# Minibinder variants against a Paracoccus lysozyme inhibitor

The target is a lysozyme inhibitor from Paracoccus.

Target sequence: MMRLACLILACAALAGPGQAQTTLTLPLGGATLAEVTYLCDRGALIEVDYLNAGDNRLALLPIEGEQRIFVNVLAASGARYVSGEYEWWSKGRSATLTNAMDPAASQSCIQTD

Starting minibinder: GPEGYLLAEEIAFRLAVAGLERARATIRAIREYAEEREREGGLTRRERRNVRENEQELERRIAVLVALIHLLA

Predicted complex (target, then binder):
Amino acid sequence: MMRLACLILACAALAGPGQAQTTLTLPLGGATLAEVTYLCDRGALIEVDYLNAGDNRLALLPIEGEQRIFVNVLAASGARYVSGEYEWWSKGRSATLTNAMDPAASQSCIQTD
Amino acid sequence: GPEGYLLAEEIAFRLAVAGLERARATIRAIREYAEEREREGGLTRRERRNVRENEQELERRIAVLVALIHLLA
């Protein structure tokens, strides 16, 4: 008990517990969370959190070092998510990240586990 | 802990083990990628930086998770 509490507090302290944050709580019953890591072009890693709560399907991933919420949209195959100019499109173990404002910056990704 | 009651420590232990397995799988994937790229003509400067930074972050994450697992065991 005491050692567990000390280790948990130490990890939280390293995360900066005094930082201000805005939180949003949504009462979406039956939600599931899946954490998936992808290895992308030029050895980059993208860690994606998939949140599914009924018809609410989200992908949370970093864009330029900041977490960004992508919302699921219709797709003929796989799962397609959009956030502003960005599109995350997953299919099986593969995915692509594209930017409509910079098509040459697209990344191809494969799930690591 | 008692079978009828799950302690927060047991839940934390299981999450730490799952996280460690994922981190180890990821660092293996990065290293295999780097090895393959070296055989194919070498890593570019950007690729080398990404691999190094990702390995360093994953090594830190693994060390923290190993310490947590030891404490919770």
């Amino acid at each position: 008990m005491m050692r567990l509490a000390c280790l948990i507090l130490a990890c939280a302290a390293l995360a900066g517990p005094g930082q201000a944050q805005t939180t949003l709580t949504l009462p979406l019953g039956g939600a599931t969370l899946a954490e998936v890591t992808y290895l992308c072009d030029r050895g980059a890693l993208i860690e994606v959190d998939y949140l599914n709560a009924g018809d609410n399907r989200l992908a949370l991933l970093p864009i330029e070092g900041e977490q960004r919420i992508f919302v699921n949209v219709l797709a003929a195959s796989g799962a397609r998510y959009v956030s502003g100019e960005y599109e995350w499109w997953s299919k099986g173990r593969s995915a692509t990240l594209t930017n409509a404002m910079d098509p040459a910056a697209s990344q191809s990704c494969i799930q690591t586990d | 802990g008692p079978e009828g009651y799950l302690l927060a420590e047991e839940i934390a232990f299981r999450l730490a083990v799952a996280g460690l397995e994922r981190a180890r799988a990821t660092i293996r994937a990065i290293r295999e990628y780097a090895e393959e790229r070296e055989r194919e003509g070498g890593l570019t400067r950007r690729e080398r930086r990404n691999v190094r930074e990702n390995e360093q972050e994953l090594e830190r994450r693994i060390a923290v998770l190993v310490a947590l697992i030891h404490l919770l065991a």

Every structure and every verdict on binding here comes from computation, with no experimental measurement behind it.

## The target's acidic residues and the Arg42 loop

The first step mutates the binder with Arg22→Asn, and the variant ranks far lower than the starting design. Arg22, on the binder's first helix, only grazes the target's Glu35, Thr37 and Asp113, yet with asparagine the binder cannot be placed reliably. A long, positive side chain may suit this acidic neighbourhood in a way that a short, neutral amide cannot. The start remains the current lead.

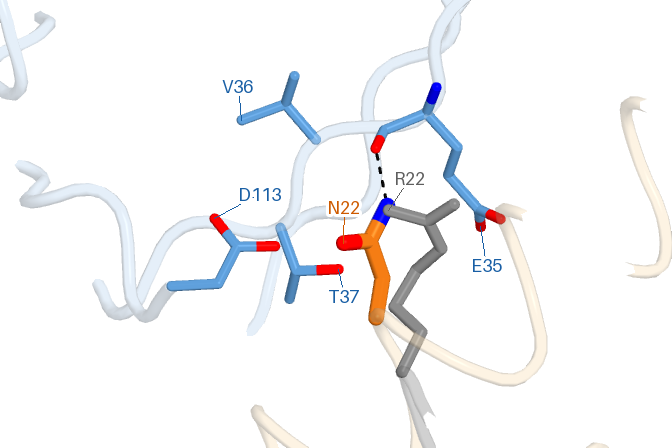
Arg22→Asn, with the old side chain in gray, the new one in orange, and the target's Glu35, Val36, Thr37 and Asp113 in blue. The close-ups each come from a single predicted structure, whose polar contacts are dashed; only those that persist from model to model count as bonds in the text.

Arg46→Ser, on the binder's second helix, is predicted to be harmless but no real help. Arg46 lies against the target's Arg42, bringing like charges together, while serine scarcely reaches it. Any relief from repulsion may be offset by lost packing, and the mutation is not kept.

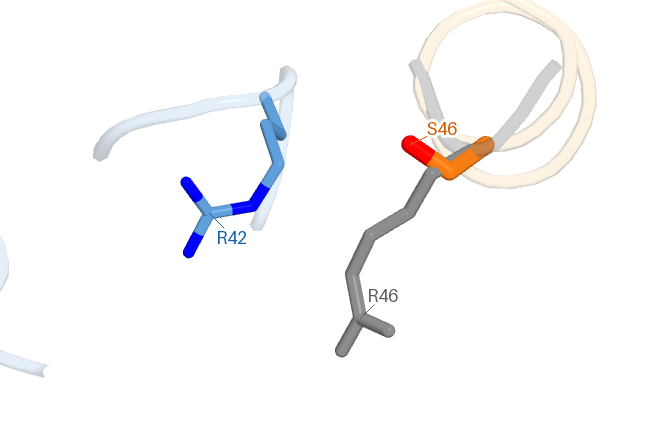
Arg46→Ser beside the target's Arg42.

Together, Glu9→Ala and Asn50→Glu are expected to hurt badly. The binder's Glu9 has no lasting target contact, but its Asn50 hydrogen-bonds to the backbone of the target's Arg42 and rests against Gly43. The variant has no dependable docked position. Glutamate lacks asparagine's donor group, which could matter beside a backbone carbonyl, though the paired change leaves the cause open.

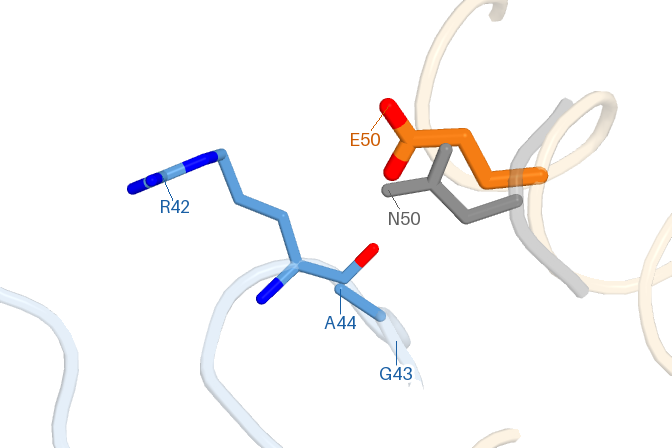
Asn50→Glu laid onto the earlier pose, with the target's Arg42, Gly43 and Ala44.

The next step combines Tyr33→Gln with Ala67→Met and ranks far lower than the current lead. From the first helix, the binder's Tyr33 fits against the target's Leu39, Arg42 and Gly43 and hydrogen-bonds to the Gly43 backbone. The binder's Ala67 makes no consistent contact. No convincing complex emerges, and losing the aromatic ring is the more obvious suspect.

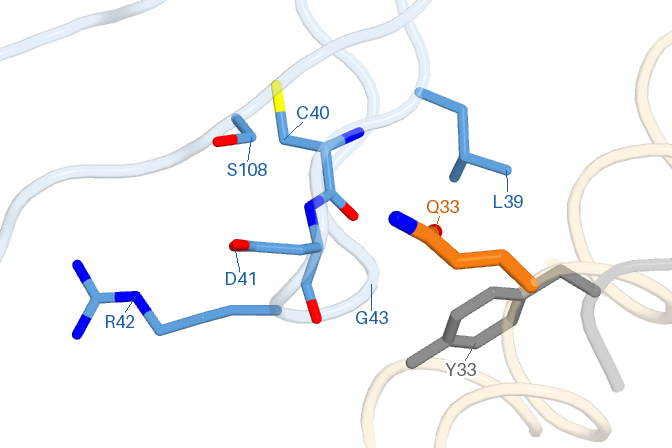
Tyr33→Gln among target residues including Leu39, Arg42 and Gly43.

Asn50→Ala with Asn54→Leu is predicted to be very harmful. These binder asparagines sit a turn apart on the second helix and hydrogen-bond to the target backbone at Arg42 and Gly43, respectively, with Asn54 also touching the target's Leu45. Neither new side chain can form such bonds, which plausibly explains why the docking becomes uncertain.

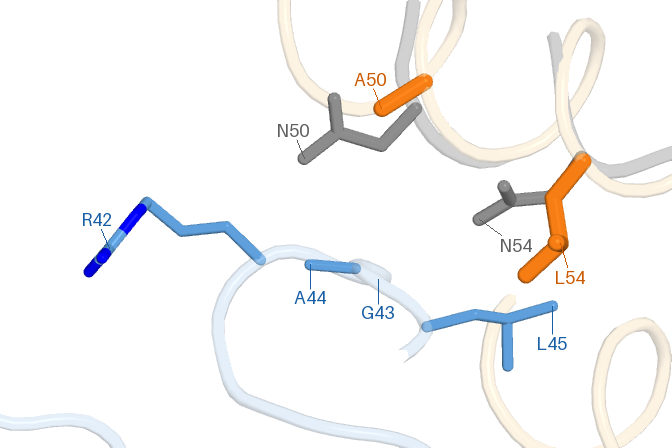
Asn50→Ala and Asn54→Leu laid onto the earlier pose, along the target's Arg42 through Leu45.

On its own, Tyr33→Gln ranks lower than the current lead. Again the binder has no trustworthy placement. Glutamine can hydrogen-bond, but it probably cannot match the ring's reach and broad surface against the target's Leu39 and the loop beyond it. The drop is smaller than when Ala67→Met came with it, so the methionine may have added a cost of its own.

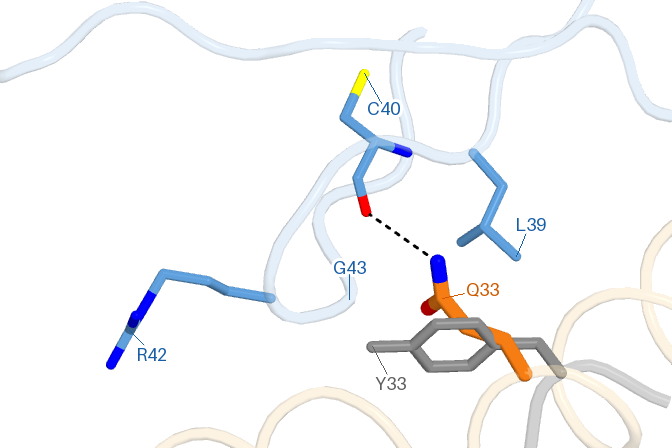
Tyr33→Gln with the target's Leu39, Cys40, Arg42 and Gly43.

## The second helix's far end and the surface around target Leu45

Leu68→Phe leaves the ranking essentially unchanged. Near the end of the binder's second helix, neither side chain engages the target consistently, so the larger ring has no evident surface to exploit. The starting design is still the current lead.

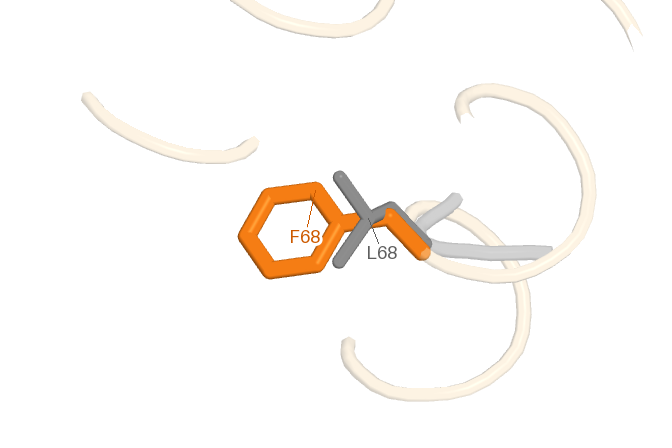
Leu68→Phe, with the old binder laid onto the new pose and no target residue near enough to draw.

Thr26→Ala is expected to help. Threonine on the binder's first helix sits against the target's Leu45 and Thr112 and hydrogen-bonds to the latter, whereas alanine only brushes the target's Thr37 and Thr112. Meanwhile, the binder's Ile30 gains contact with the target's Gly43. The smaller residue may let the helix settle more comfortably, outweighing the lost hydrogen bond. This variant becomes the current lead, and Ala26 is carried forward.

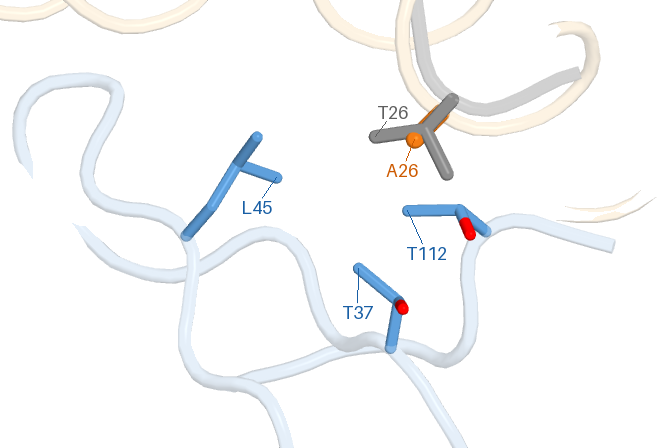
Thr26→Ala facing the target's Thr37, Leu45 and Thr112.

Adding Arg22→Asn and Asn54→Leu gives a design that ranks far lower. In the current lead, the binder's Arg22 forms a salt bridge with the target's Glu35, and its Asn54 still bonds to the target's Gly43 backbone beside Leu45. The mutations remove both the charge and that bonding amide, and no clear binding mode survives. Their shares of the loss cannot be separated here.

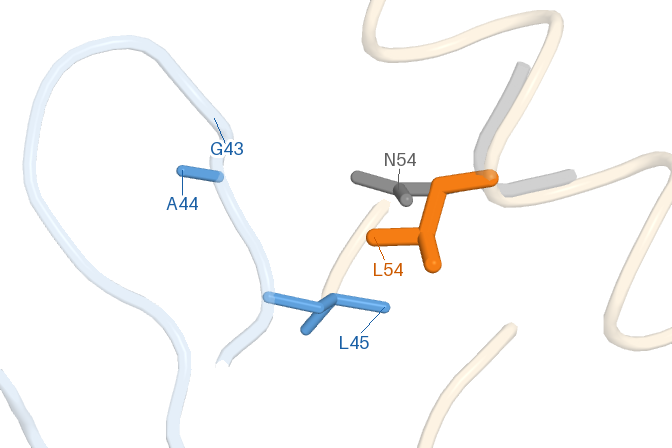
Asn54→Leu laid onto the earlier pose, near the target's Gly43, Ala44 and Leu45.

Ala18→Ile paired with Asn50→Ala is expected to hurt severely. The binder's Ala18 has no persistent target partner, while alanine at position 50 gives up the bond to the target's Arg42 backbone. That loss could account for the unreliable docking, although the extra bulk at position 18 may also contribute.

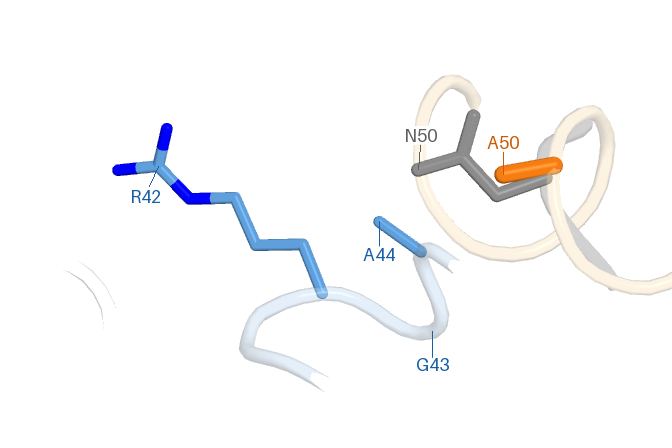
Asn50→Ala laid onto the earlier pose, opposite the target's Arg42, Gly43 and Ala44.

With Leu58→Ile, the design ranks far lower than the current lead. Leu58, on the binder's second helix, only skims the target's Leu45, so its contacts do not explain why the variant lacks a well-defined placement. Isoleucine branches closer to the backbone and might disturb the binder's own helix packing.

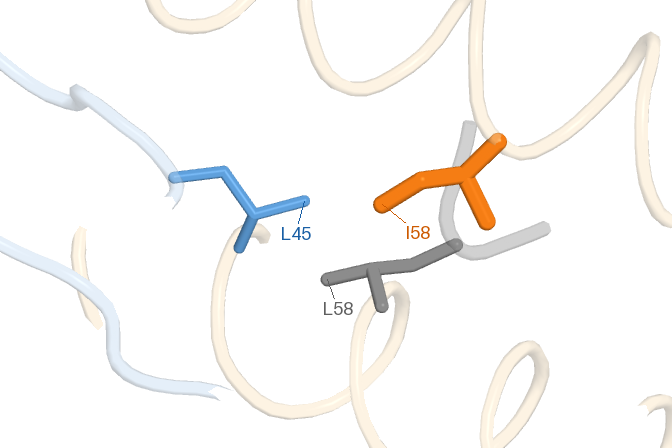
Leu58→Ile near the target's Leu45.

Ala25→Tyr and Ile30→Leu, both on the binder's first helix, are together predicted to be strongly harmful. Ala25 lies against the target's Asp113, and Ile30 against its Leu39, Gly43 and Leu45. The new complex is too uncertain to read. Tyrosine may crowd a close approach, or leucine may fit the hydrophobic patch poorly.

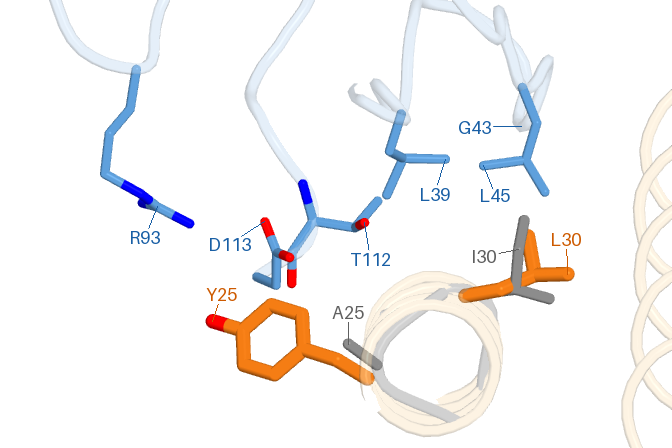
Ala25→Tyr and Ile30→Leu laid onto the earlier pose, with target residues including Leu39, Leu45 and Asp113.

Ala29→Thr ranks far lower than the current lead. The binder's alanine rests its methyl group on the target's Thr112, and with threonine no reliable arrangement is found. This part of the first helix may have little room for a branched, polar side chain, which also favors a helix less than alanine does.

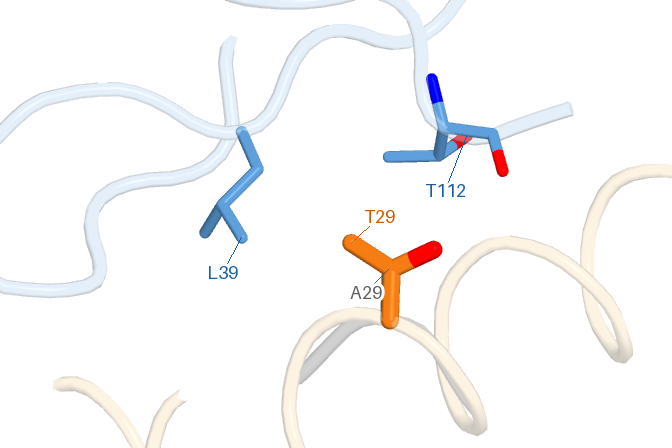
Ala29→Thr laid onto the earlier pose, beside the target's Leu39 and Thr112.

## Around target Arg42 and Glu35, and the binder's N-terminal end

The step combining Glu36→Arg and Arg46→Gln is predicted to be helpful. Binder position 36 makes no sustained target contact before or after. At position 46, glutamine replaces the like-charge encounter with the target's Arg42 with a hydrogen bond. Removing the charge while keeping enough reach would also explain why the shorter serine brought no gain, but a contribution from Arg36 cannot be excluded. Both mutations pass into the current lead.

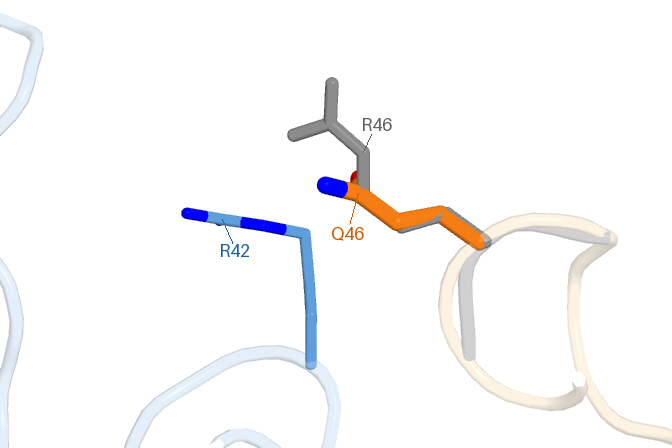
Arg46→Gln and the target's Arg42, with the old binder laid onto the new pose.

Ile11→Leu is expected to make little difference. Neither residue at this early position on the binder's first helix keeps in touch with the target, consistent with a neutral swap of similar hydrophobic groups. The current lead keeps Ile11.

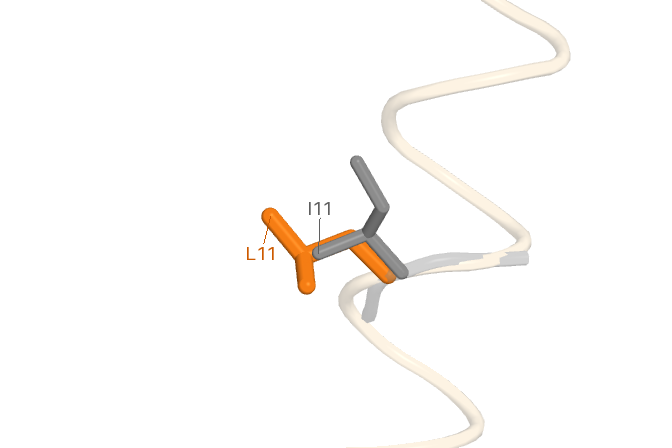
Ile11→Leu, with the old binder laid onto the new pose and no target residue within drawing range.

Arg22→Asn, now made alone in the current lead, ranks far lower. This time the modelled complex is readable: the binder's arginine lies against the target's Glu35 and forms a salt bridge, while asparagine makes only glancing contact. That supports a need for positive charge and reach here.

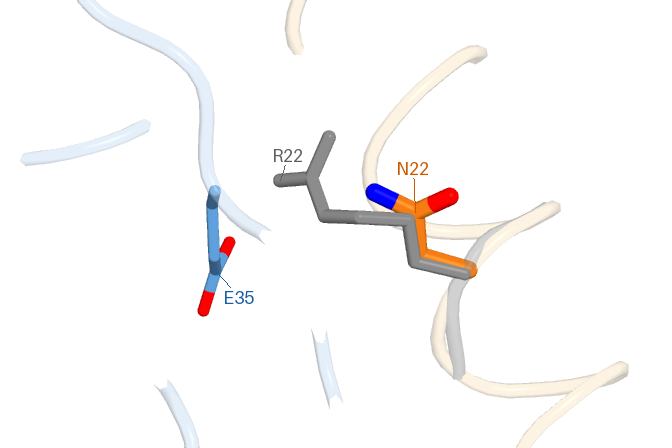
Arg22→Asn and the target's Glu35, with the old binder laid onto the new pose.

Tyr33→Thr is expected to hurt greatly. The binder's tyrosine still covers the target's Leu39, Arg42 and Gly43 and bonds to the Gly43 backbone, and without it the docking is unresolved. Threonine has a hydroxyl but is probably much too short to do either job. As with glutamine, polarity alone seems a poor substitute for the ring.

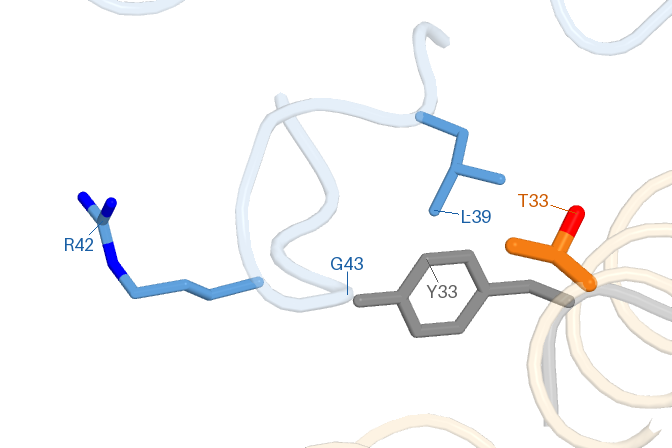
Tyr33→Thr laid onto the earlier pose, with the target's Leu39, Arg42 and Gly43.

Leu7→Ser, in a loop near the binder's N-terminus, ranks higher and joins the current lead. Neither leucine nor serine holds a contact with the target, so the gain has no direct explanation at the interface. An effect on the loop's shape or solvation is possible.

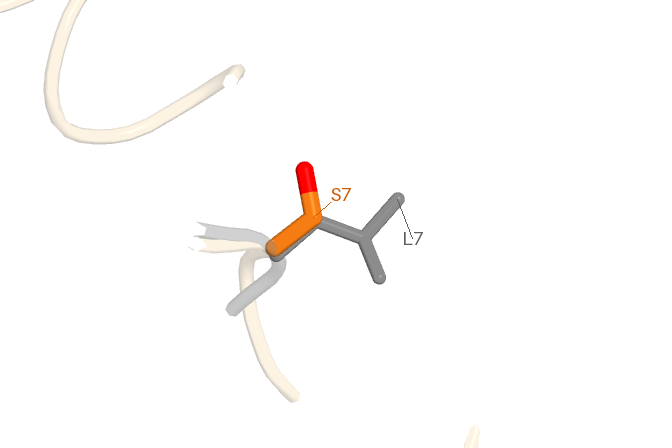
The binder's Leu7→Ser, with the old binder laid onto the new pose and no target residue close enough to show.

## The whole interface

The best design overall carries Leu7→Ser, Thr26→Ala, Glu36→Arg and Arg46→Gln. It ranks far higher than the start, and its interface is predicted with confidence.

Final sequence: GPEGYLSAEEIAFRLAVAGLERARAAIRAIREYAERREREGGLTRQERRNVRENEQELERRIAVLVALIHLLA

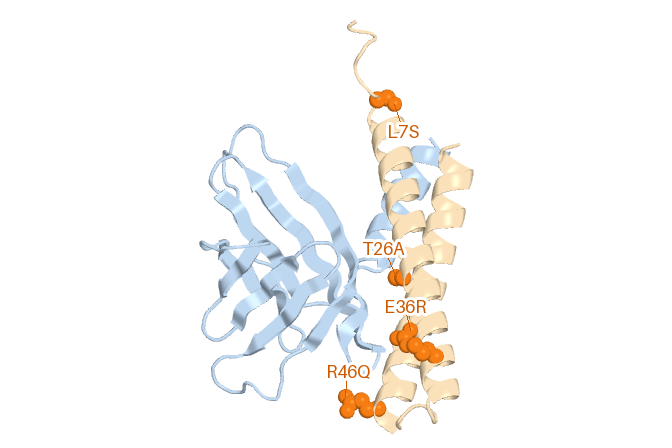
The final complex, with the target in pale blue, the binder in pale orange, and side chains that differ from the start as orange spheres.

The predictions favor a binder that meets the target's Glu35 with a long, positive side chain, Arg22, and covers its Leu39, Arg42 and Gly43 with a hydrogen-bonding aromatic ring, Tyr33. Single mutations support both choices. They also favor keeping the binder's Asn50 and Asn54 as amide partners for the target's loop backbone, although these were only ever changed in double mutants.

Facing the target's Thr112 and Asp113, small binder residues are preferred: alanine at 26 and 29, and possibly at 25. Near the target's Leu45, the predictions favor leucine over isoleucine at binder position 58 and, less certainly, keeping Ile30. Beside the target's Arg42, a neutral, polar side chain such as the binder's Gln46 appears suitable, with the caveat that it arrived with Arg36.

The final model also has salt bridges from the binder's Arg61 and Glu9 to the target's Glu47 and Arg3, respectively, and sets the binder's Ala12, Leu68 and Leu71 against the target helix bearing Cys6, Leu7 and Ala10. No step establishes what these contacts are worth. The changes the predictions most clearly disfavor are removing the binder's arginine at 22 or ring at 33, and introducing side chains that branch near the backbone at 29 or 58.